# Nanobody design against an HMA domain-containing protein from Cytophagales

Target sequence: MHIGTHALDILVFKTSVHSPSDVVRLEDLLETDDRILRWNVDLEDVDKVLRIVSNTLTAPDVIRLLGAKGFTCEELPD

Starting nanobody, numbered sequentially along the chain: QVQLVESGGGLVQPGGSLRLSCAASGFAISDLDTYWVRQAPGKGPEWLSHMDGDSGRTKYTDSVKGRFTISRDNAKNTLYLQMNSLKPDDTAVYYCVALSDSNPYTLYWGQGTQVTVSS

Predicted complex (target, then binder):
């Protein structure tokens, strides 16, 4: 089964990213992945919202990527 | 208000070249990340190229690397896609896209320009 191809998506997640050291770890993870075109994390939001612009990643991909580094990550509905 | 207007599409023979233009208004082209995306008949949209707003760094999908070049002219507030060595498979509607730097992120799309590669 082919999931419909999205040329560009903005993926939005609630995360456990909390401290400046967490952001450094996140930066190391996300900056080395060529599938990630742009990202930010909003530490001011109680949900510590991560936004990712990607041409190929899916929400489950991001959840697995963050989970492998010990972060919780849950897709947010808009 | 942000607007993107593509132009420069048309009919071209295989092996030919076209340059697409994307006139931007409501923002400076150098402030936002911009992209070229195409949609061929009966297929989903395909990302082709990205230009980083602040650094000007570029990326391309493998199928167009070496044949297509994204560029911009800040004085004319215009993004370009130079397309060389065109193939029938390049037939599509081509879209210019900009990413807002606002939180949350938003994608602004042009209306598209038709490119047809046929002998």
């Amino acid at each position: 089964m082919h999931i419909g191809t999205h040329a560009l998506d903005i993926l939005v997640f609630k995360t456990s990213v909390h401290s400046p050291s967490d952001v450094v770890r996140l930066e190391d993870l996300l900056e080395t992945d060529d599938r990630i075109l742009r990202w930010n994390v909003d530490l001011e939001d109680v949900d510590k919202v991560l936004r990712i612009v990607s041409n190929t990643l899916t929400a489950p991909d991001v959840i697995r990527l963050l989970g492998a580094k010990g972060f919780t990550c849950e897709e947010l509905p808009d | 208000q942000v607007q993107l207007v593509e132009s420069g599409g048309g009919l071209v023979q295989p092996g030919g070249s076209l340059r697409l233009s994307c006139a931007a208004s409501g923002f400076a082209i150098s402030d936002l990340d911009t992209y070229w995306v195409r949609q061929a008949p009966g297929k989903g949209p395909e990302w082709l190229s990205h230009m980083d707003g602040d650094s000007g760094r570029t990326k391309y999908t493998d199928s167009v690397k070496g044949r297509f070049t994204i560029s911009r002219d800040n004085a004319k507030n215009t993004l370009y896609l130079q397309m060389n060595s065109l193939k029938p498979d390049d037939t599509a509607v081509y879209y210019c896209v900009a990413l807002s730097d606002s939180n949350p992120y938003t994608l602004y799309w042009g209306q598209g320009t038709q490119v047809t590669v046929s002998s």

All structures and binding changes here are computed predictions, unconfirmed by measurement.

## Variant 1

The binder's T106, in CDR3, only grazes target I10. What does swapping T to V at position 106 do?

Result: The variant underperforms the starting design in silico. No reliable binding pose emerges, and so slight an original contact does not explain the loss. The swap is dropped.

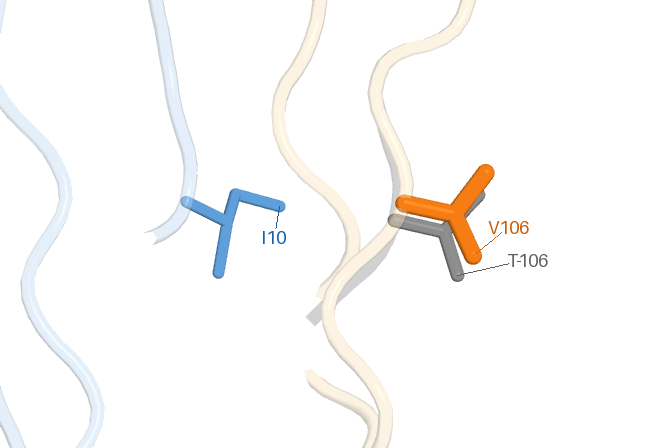
T to V at position 106 near target I10, overlaid on the earlier pose, with the old side chain gray, the new one orange and target residues blue. The close-ups each come from a single predicted structure, whose polar contacts are dashed; a bond that most other predictions lack is treated as absent in the text.

## Variant 2

In CDR3, N103 hydrogen-bonds to target R51. How does N to Y at position 103 fare?

Result: It is expected to hurt, and the binder's placement becomes uncertain. Tyrosine may be too bulky to reproduce asparagine's short polar contact. N103 stays.

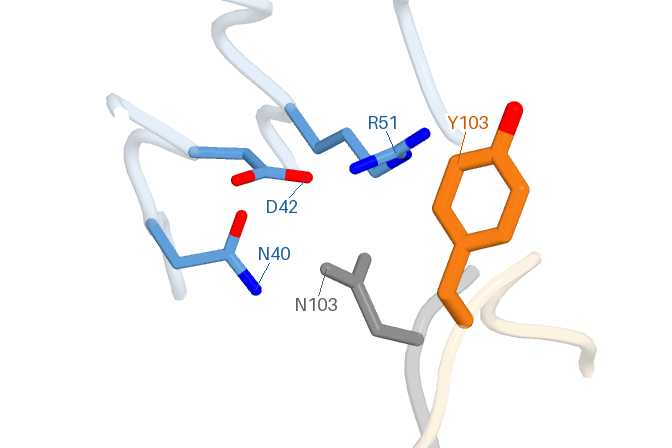
N to Y at position 103, overlaid on the earlier pose, near target N40, D42 and R51.

## Variant 3

D33, in CDR1, forms a salt bridge with target R38. What follows from D to Y at position 33?

Result: Affinity is expected to fall sharply, with no dependable pose. Losing the negative charge opposite R38 is the likely cause, and D33 is retained.

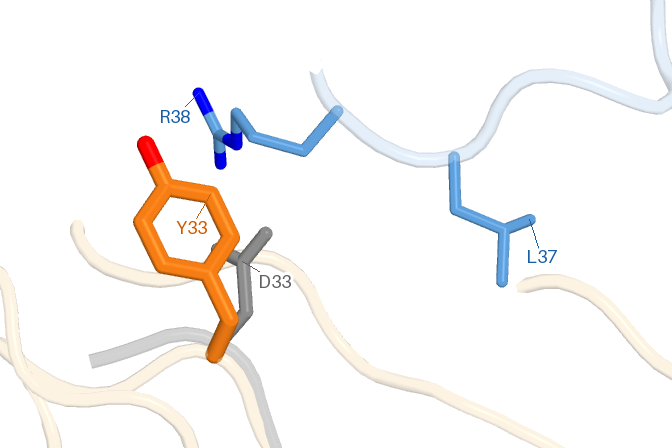
D to Y at position 33, overlaid on the earlier pose, beside target L37 and R38.

## Variant 4

CDR2's K59 brushes target D34 and I36. What about K to E at position 59?

Result: This swap is expected to hurt badly and is discarded. The pose is unresolved, but placing an acid near target D34 could cause repulsion.

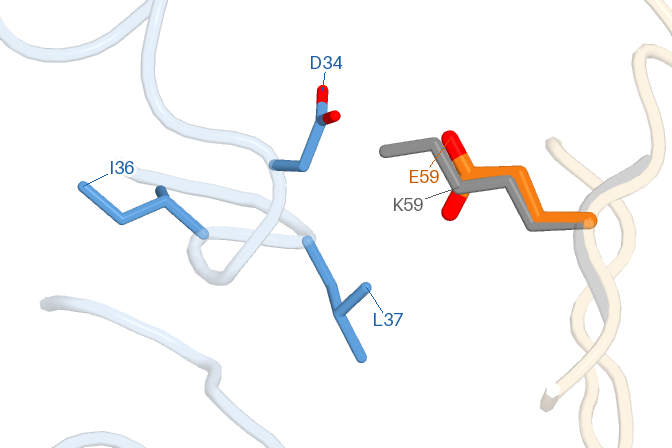
K to E at position 59, overlaid on the earlier pose, near target D34, I36 and L37.

## Variant 5

T106 lies at the fringe of target I10. How does T to I at position 106 compare?

Result: It underperforms in silico, without a convincing pose, and is set aside. As with valine, the contacts offer no explanation.

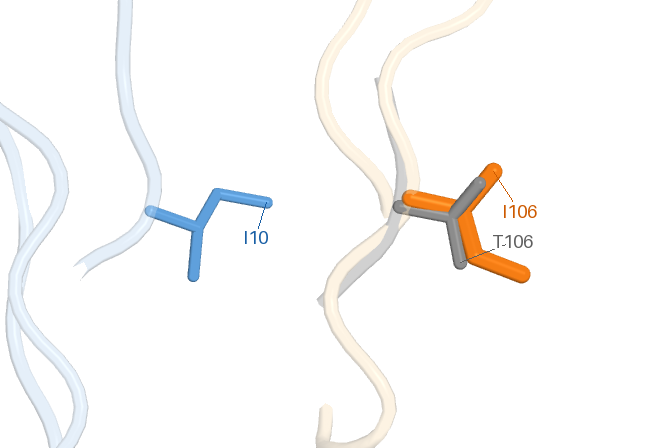
T to I at position 106, overlaid on the earlier pose, near target I10.

## Variant 6

D33 pairs with target R38. What happens with D to Q at position 33?

Result: A large drop in affinity is expected, and no trustworthy pose appears. Glutamine is polar but neutral, suggesting that polarity cannot replace the charge. D33 stays.

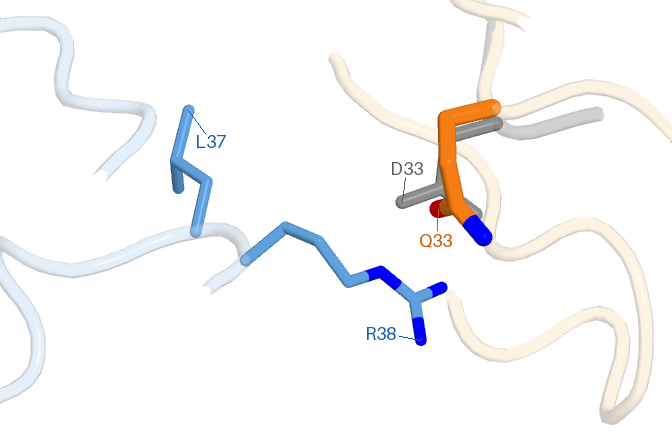
D to Q at position 33, overlaid on the earlier pose, beside target L37 and R38.

## Variant 7

L107, in CDR3, rests against target L8 and I10. What is the effect of L to M at position 107?

Result: The variant underperforms severely in silico and cannot be placed with confidence. Branched leucine may fit this hydrophobic patch more snugly than flexible methionine, so L107 remains.

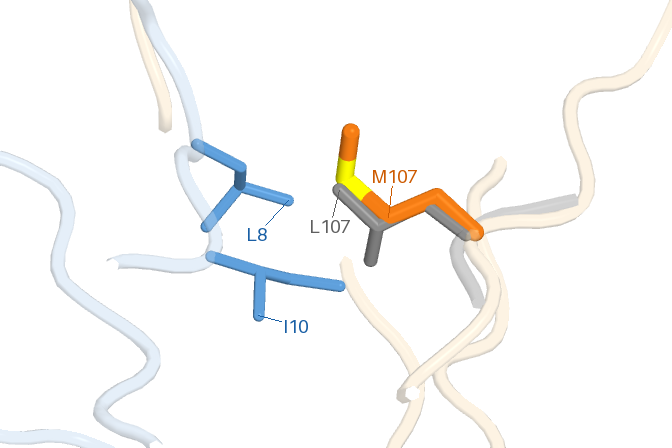
L to M at position 107, overlaid on the earlier pose, by target L8 and I10.

## Variant 8

In CDR2, D52 makes a salt bridge with target R38. How does D to R at position 52 turn out?

Result: It is expected to enhance affinity, and this variant becomes the best design so far. R52 forms a salt bridge with target E31 and lies against target R38 despite their like charges, while binder D33 gains packing against R38. Arginine's reach to new partners plausibly outweighs the repulsion.

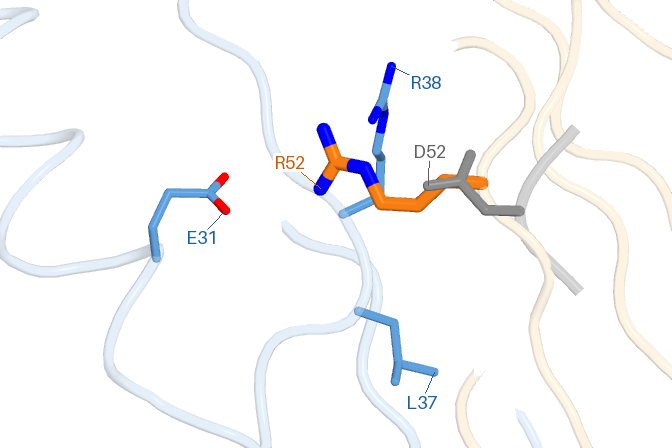
D to R at position 52, with target E31, L37 and R38.

## Variant 9

CDR1's Y35 contacts target L8 and L37, while T106 skims target I10. What comes of combining Y to H at position 35 with T to V at position 106?

Result: The pair outperforms the best design so far in silico, and both swaps are carried forward. H35 retains only L8, and V106 still skims I10. Binder K59 gains a hydrogen bond to target D34's backbone. Binder W47 trades target L8 and L37 for A7, and binder V37 loses L8.

The smaller histidine may let the interface resettle. Valine hurt by itself in an earlier background, but histidine is not tested alone, so neither can be credited separately.

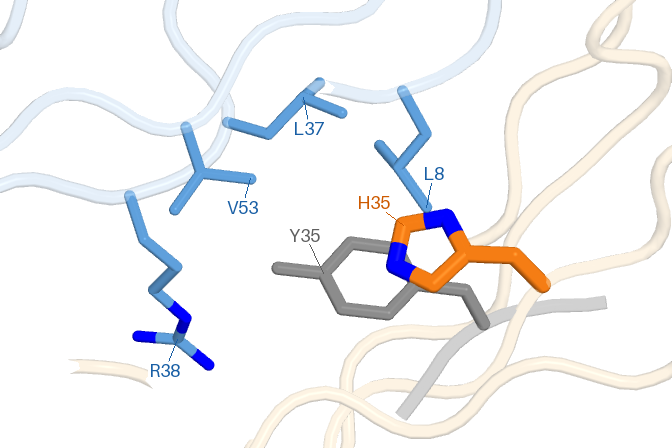
Y to H at position 35, with target L8, L37, R38 and V53.

## Variant 10

D33 and CDR2's D54 both form salt bridges with target R38, and D33 also presses against it. What do D to P at position 33 and D to L at position 54 do together?

Result: They are expected to reduce affinity greatly, leaving no credible pose, and both are dropped. Removing both acids probably deprives R38 of its charge partners, though each swap's share is unknown.

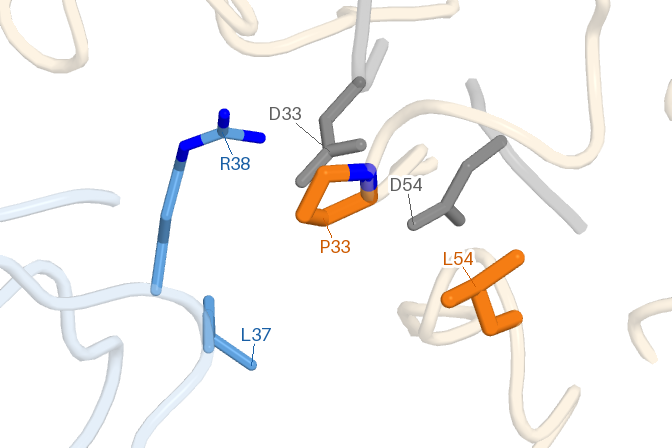
D to P at position 33 and D to L at position 54, near target L37 and R38.

## Variant 11

N103 hydrogen-bonds to target R51. Y105, also in CDR3, covers target I10, R38, W39, N40, R51 and V53 and hydrogen-bonds to W39's backbone. How do N to D at position 103 and Y to H at position 105 fare?

Result: The combination underperforms heavily in silico, and neither swap is kept. The binder shifts, leaving D103 without a stable partner. H105 moves to target V12, P77 and D78 and hydrogen-bonds to target L76's backbone. A smaller ring may fail to hold the original site, but the swap at 103 could also be responsible.

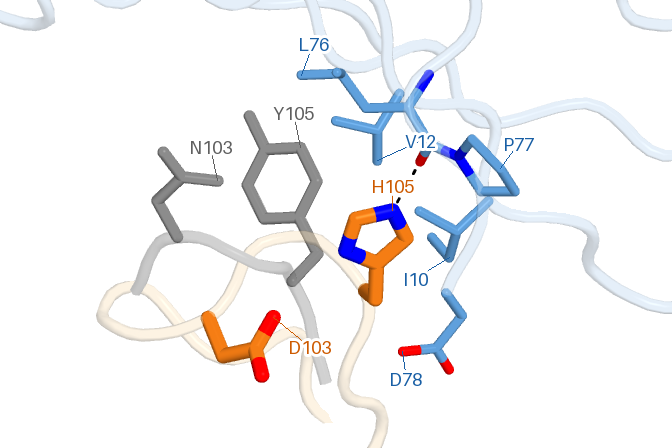
N to D at position 103 and Y to H at position 105, with the old binder overlaid on the new pose, near target I10, V12, L76, P77 and D78.

## Variant 12

Y105 spans the target surface from I10 to R51 and V53, with a hydrogen bond to W39's backbone. What about Y to W at position 105?

Result: The swap is expected to help and joins the best design so far. W105 touches the same residues without that hydrogen bond. Binder L99 gains target I10 and binder W47 regains target L37, although D33 loses its packing against R38. Broad aromatic coverage seems to matter more than the hydrogen bond.

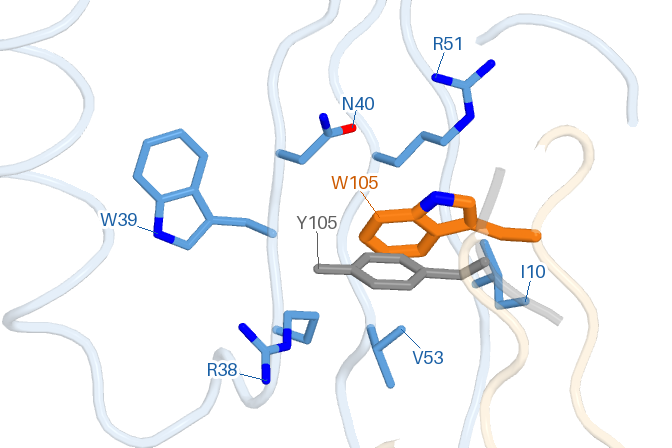
Y to W at position 105, among target I10, R38, W39, N40, R51 and V53.

## Variant 13

V97, in CDR3, sits against target L8. What does V to Y at position 97 do?

Result: It is expected to hurt greatly, so V97 stays. Y97 still touches L8 and binder D101 gains a salt bridge with target R38, but binder R52 loses a hydrogen bond to target L37's backbone. The larger ring may crowd the interface.

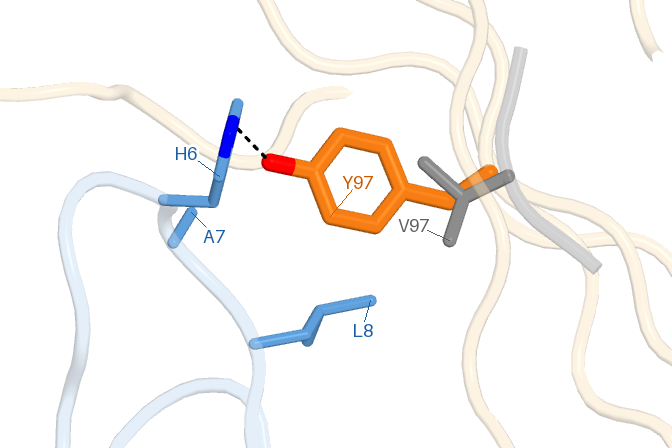
V to Y at position 97, near target H6, A7 and L8.

## Variant 14

W105 lies across target I10, R38, W39, N40, R51 and V53. What follows from W to G at position 105?

Result: Predicted affinity falls steeply, and W105 is retained. G105 just grazes I10, and R52 loses its hydrogen bond to target L37. Removing the ring likely strips away a main anchor.

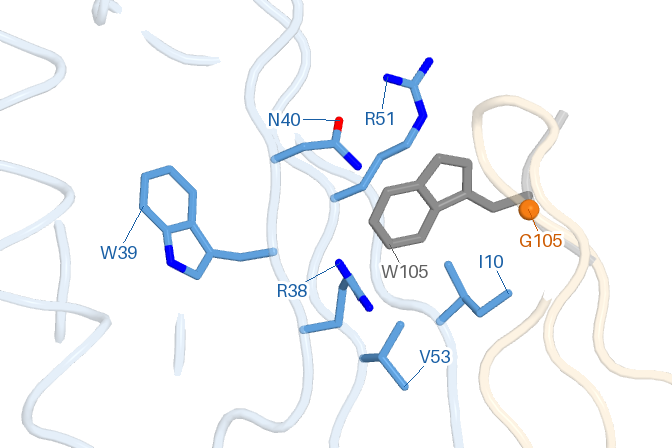
W to G at position 105, with target I10, R38, W39, N40, R51 and V53.

## Variant 15

D33 holds its salt bridge with target R38. How does D to L at position 33 fare?

Result: It underperforms by a wide margin in silico, with no reliable pose, and is dropped. Leucine resembles aspartate in shape, which again points to the missing charge.

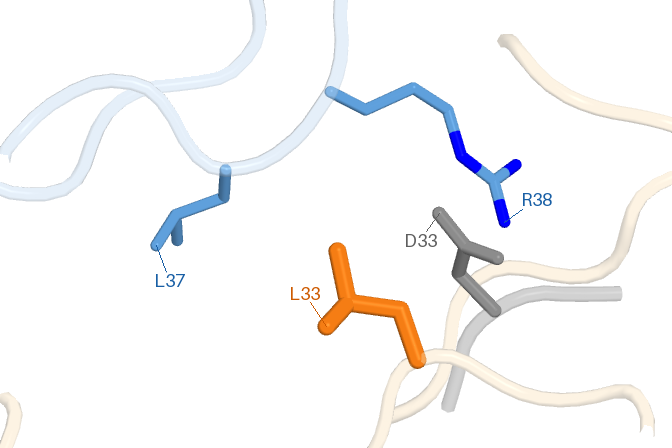
D to L at position 33, beside target L37 and R38.

## Variant 16

R52 now hydrogen-bonds to target L37's backbone and sits near the positive target R38. What happens on reverting R to D at position 52?

Result: The reversal is expected to reduce affinity, so R52 stays. D52 makes only glancing contact with R38. Binder D101 gains a salt bridge with R38, while binder K59 loses packing against target D34. Arginine's length and hydrogen bonding appear more useful here than another acid.

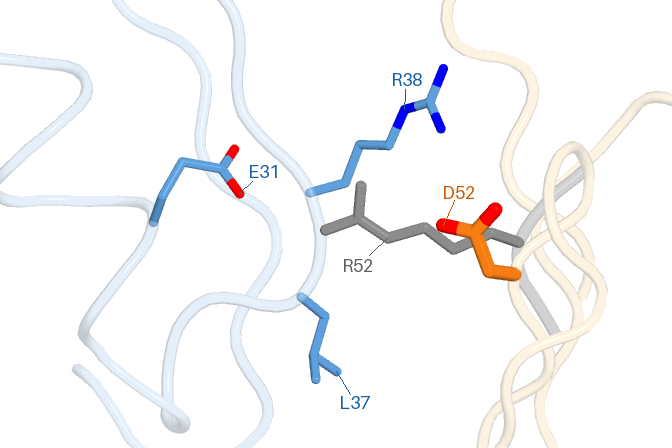
R to D at position 52, with target E31, L37 and R38.

## The final design

Variant 12 is the best overall, carrying H35, R52, W105 and V106. It far outperforms the starting design in silico, with moderate confidence in its predicted interface.

Final sequence: QVQLVESGGGLVQPGGSLRLSCAASGFAISDLDTHWVRQAPGKGPEWLSHMRGDSGRTKYTDSVKGRFTISRDNAKNTLYLQMNSLKPDDTAVYYCVALSDSNPWVLYWGQGTQVTVSS

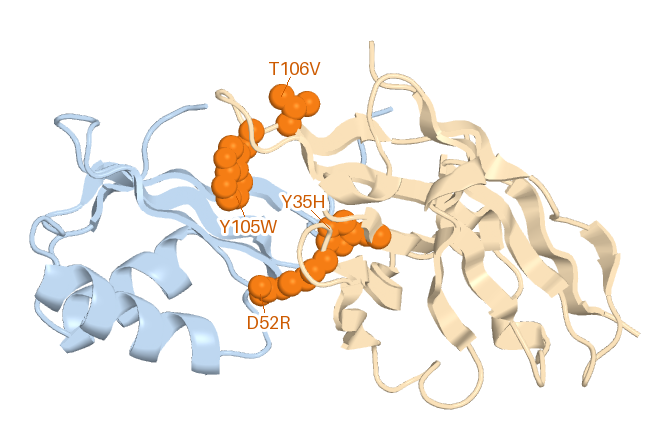
The final complex, with the target pale blue, the binder pale orange and side chains that differ from the start as orange spheres.

## What this target wants

The predictions favor acids at binder positions 33 and 54 to pair with target R38, with the clearest evidence at 33. Nearby, they favor arginine at 52, reaching target E31 or the L37 backbone, and lysine over glutamate at 59, facing target D34.

They also favor a large aromatic at 105, tryptophan best among those tried, across target I10, R38, W39, N40, R51 and V53. Branched hydrophobic side chains at 97 and 107 suit the patch around target L8 and I10. H35 and V106 are supported only as a pair.

The predictions argue against neutralizing position 33, shrinking 105, putting tyrosine at 97 or 103, or replacing L107 with methionine.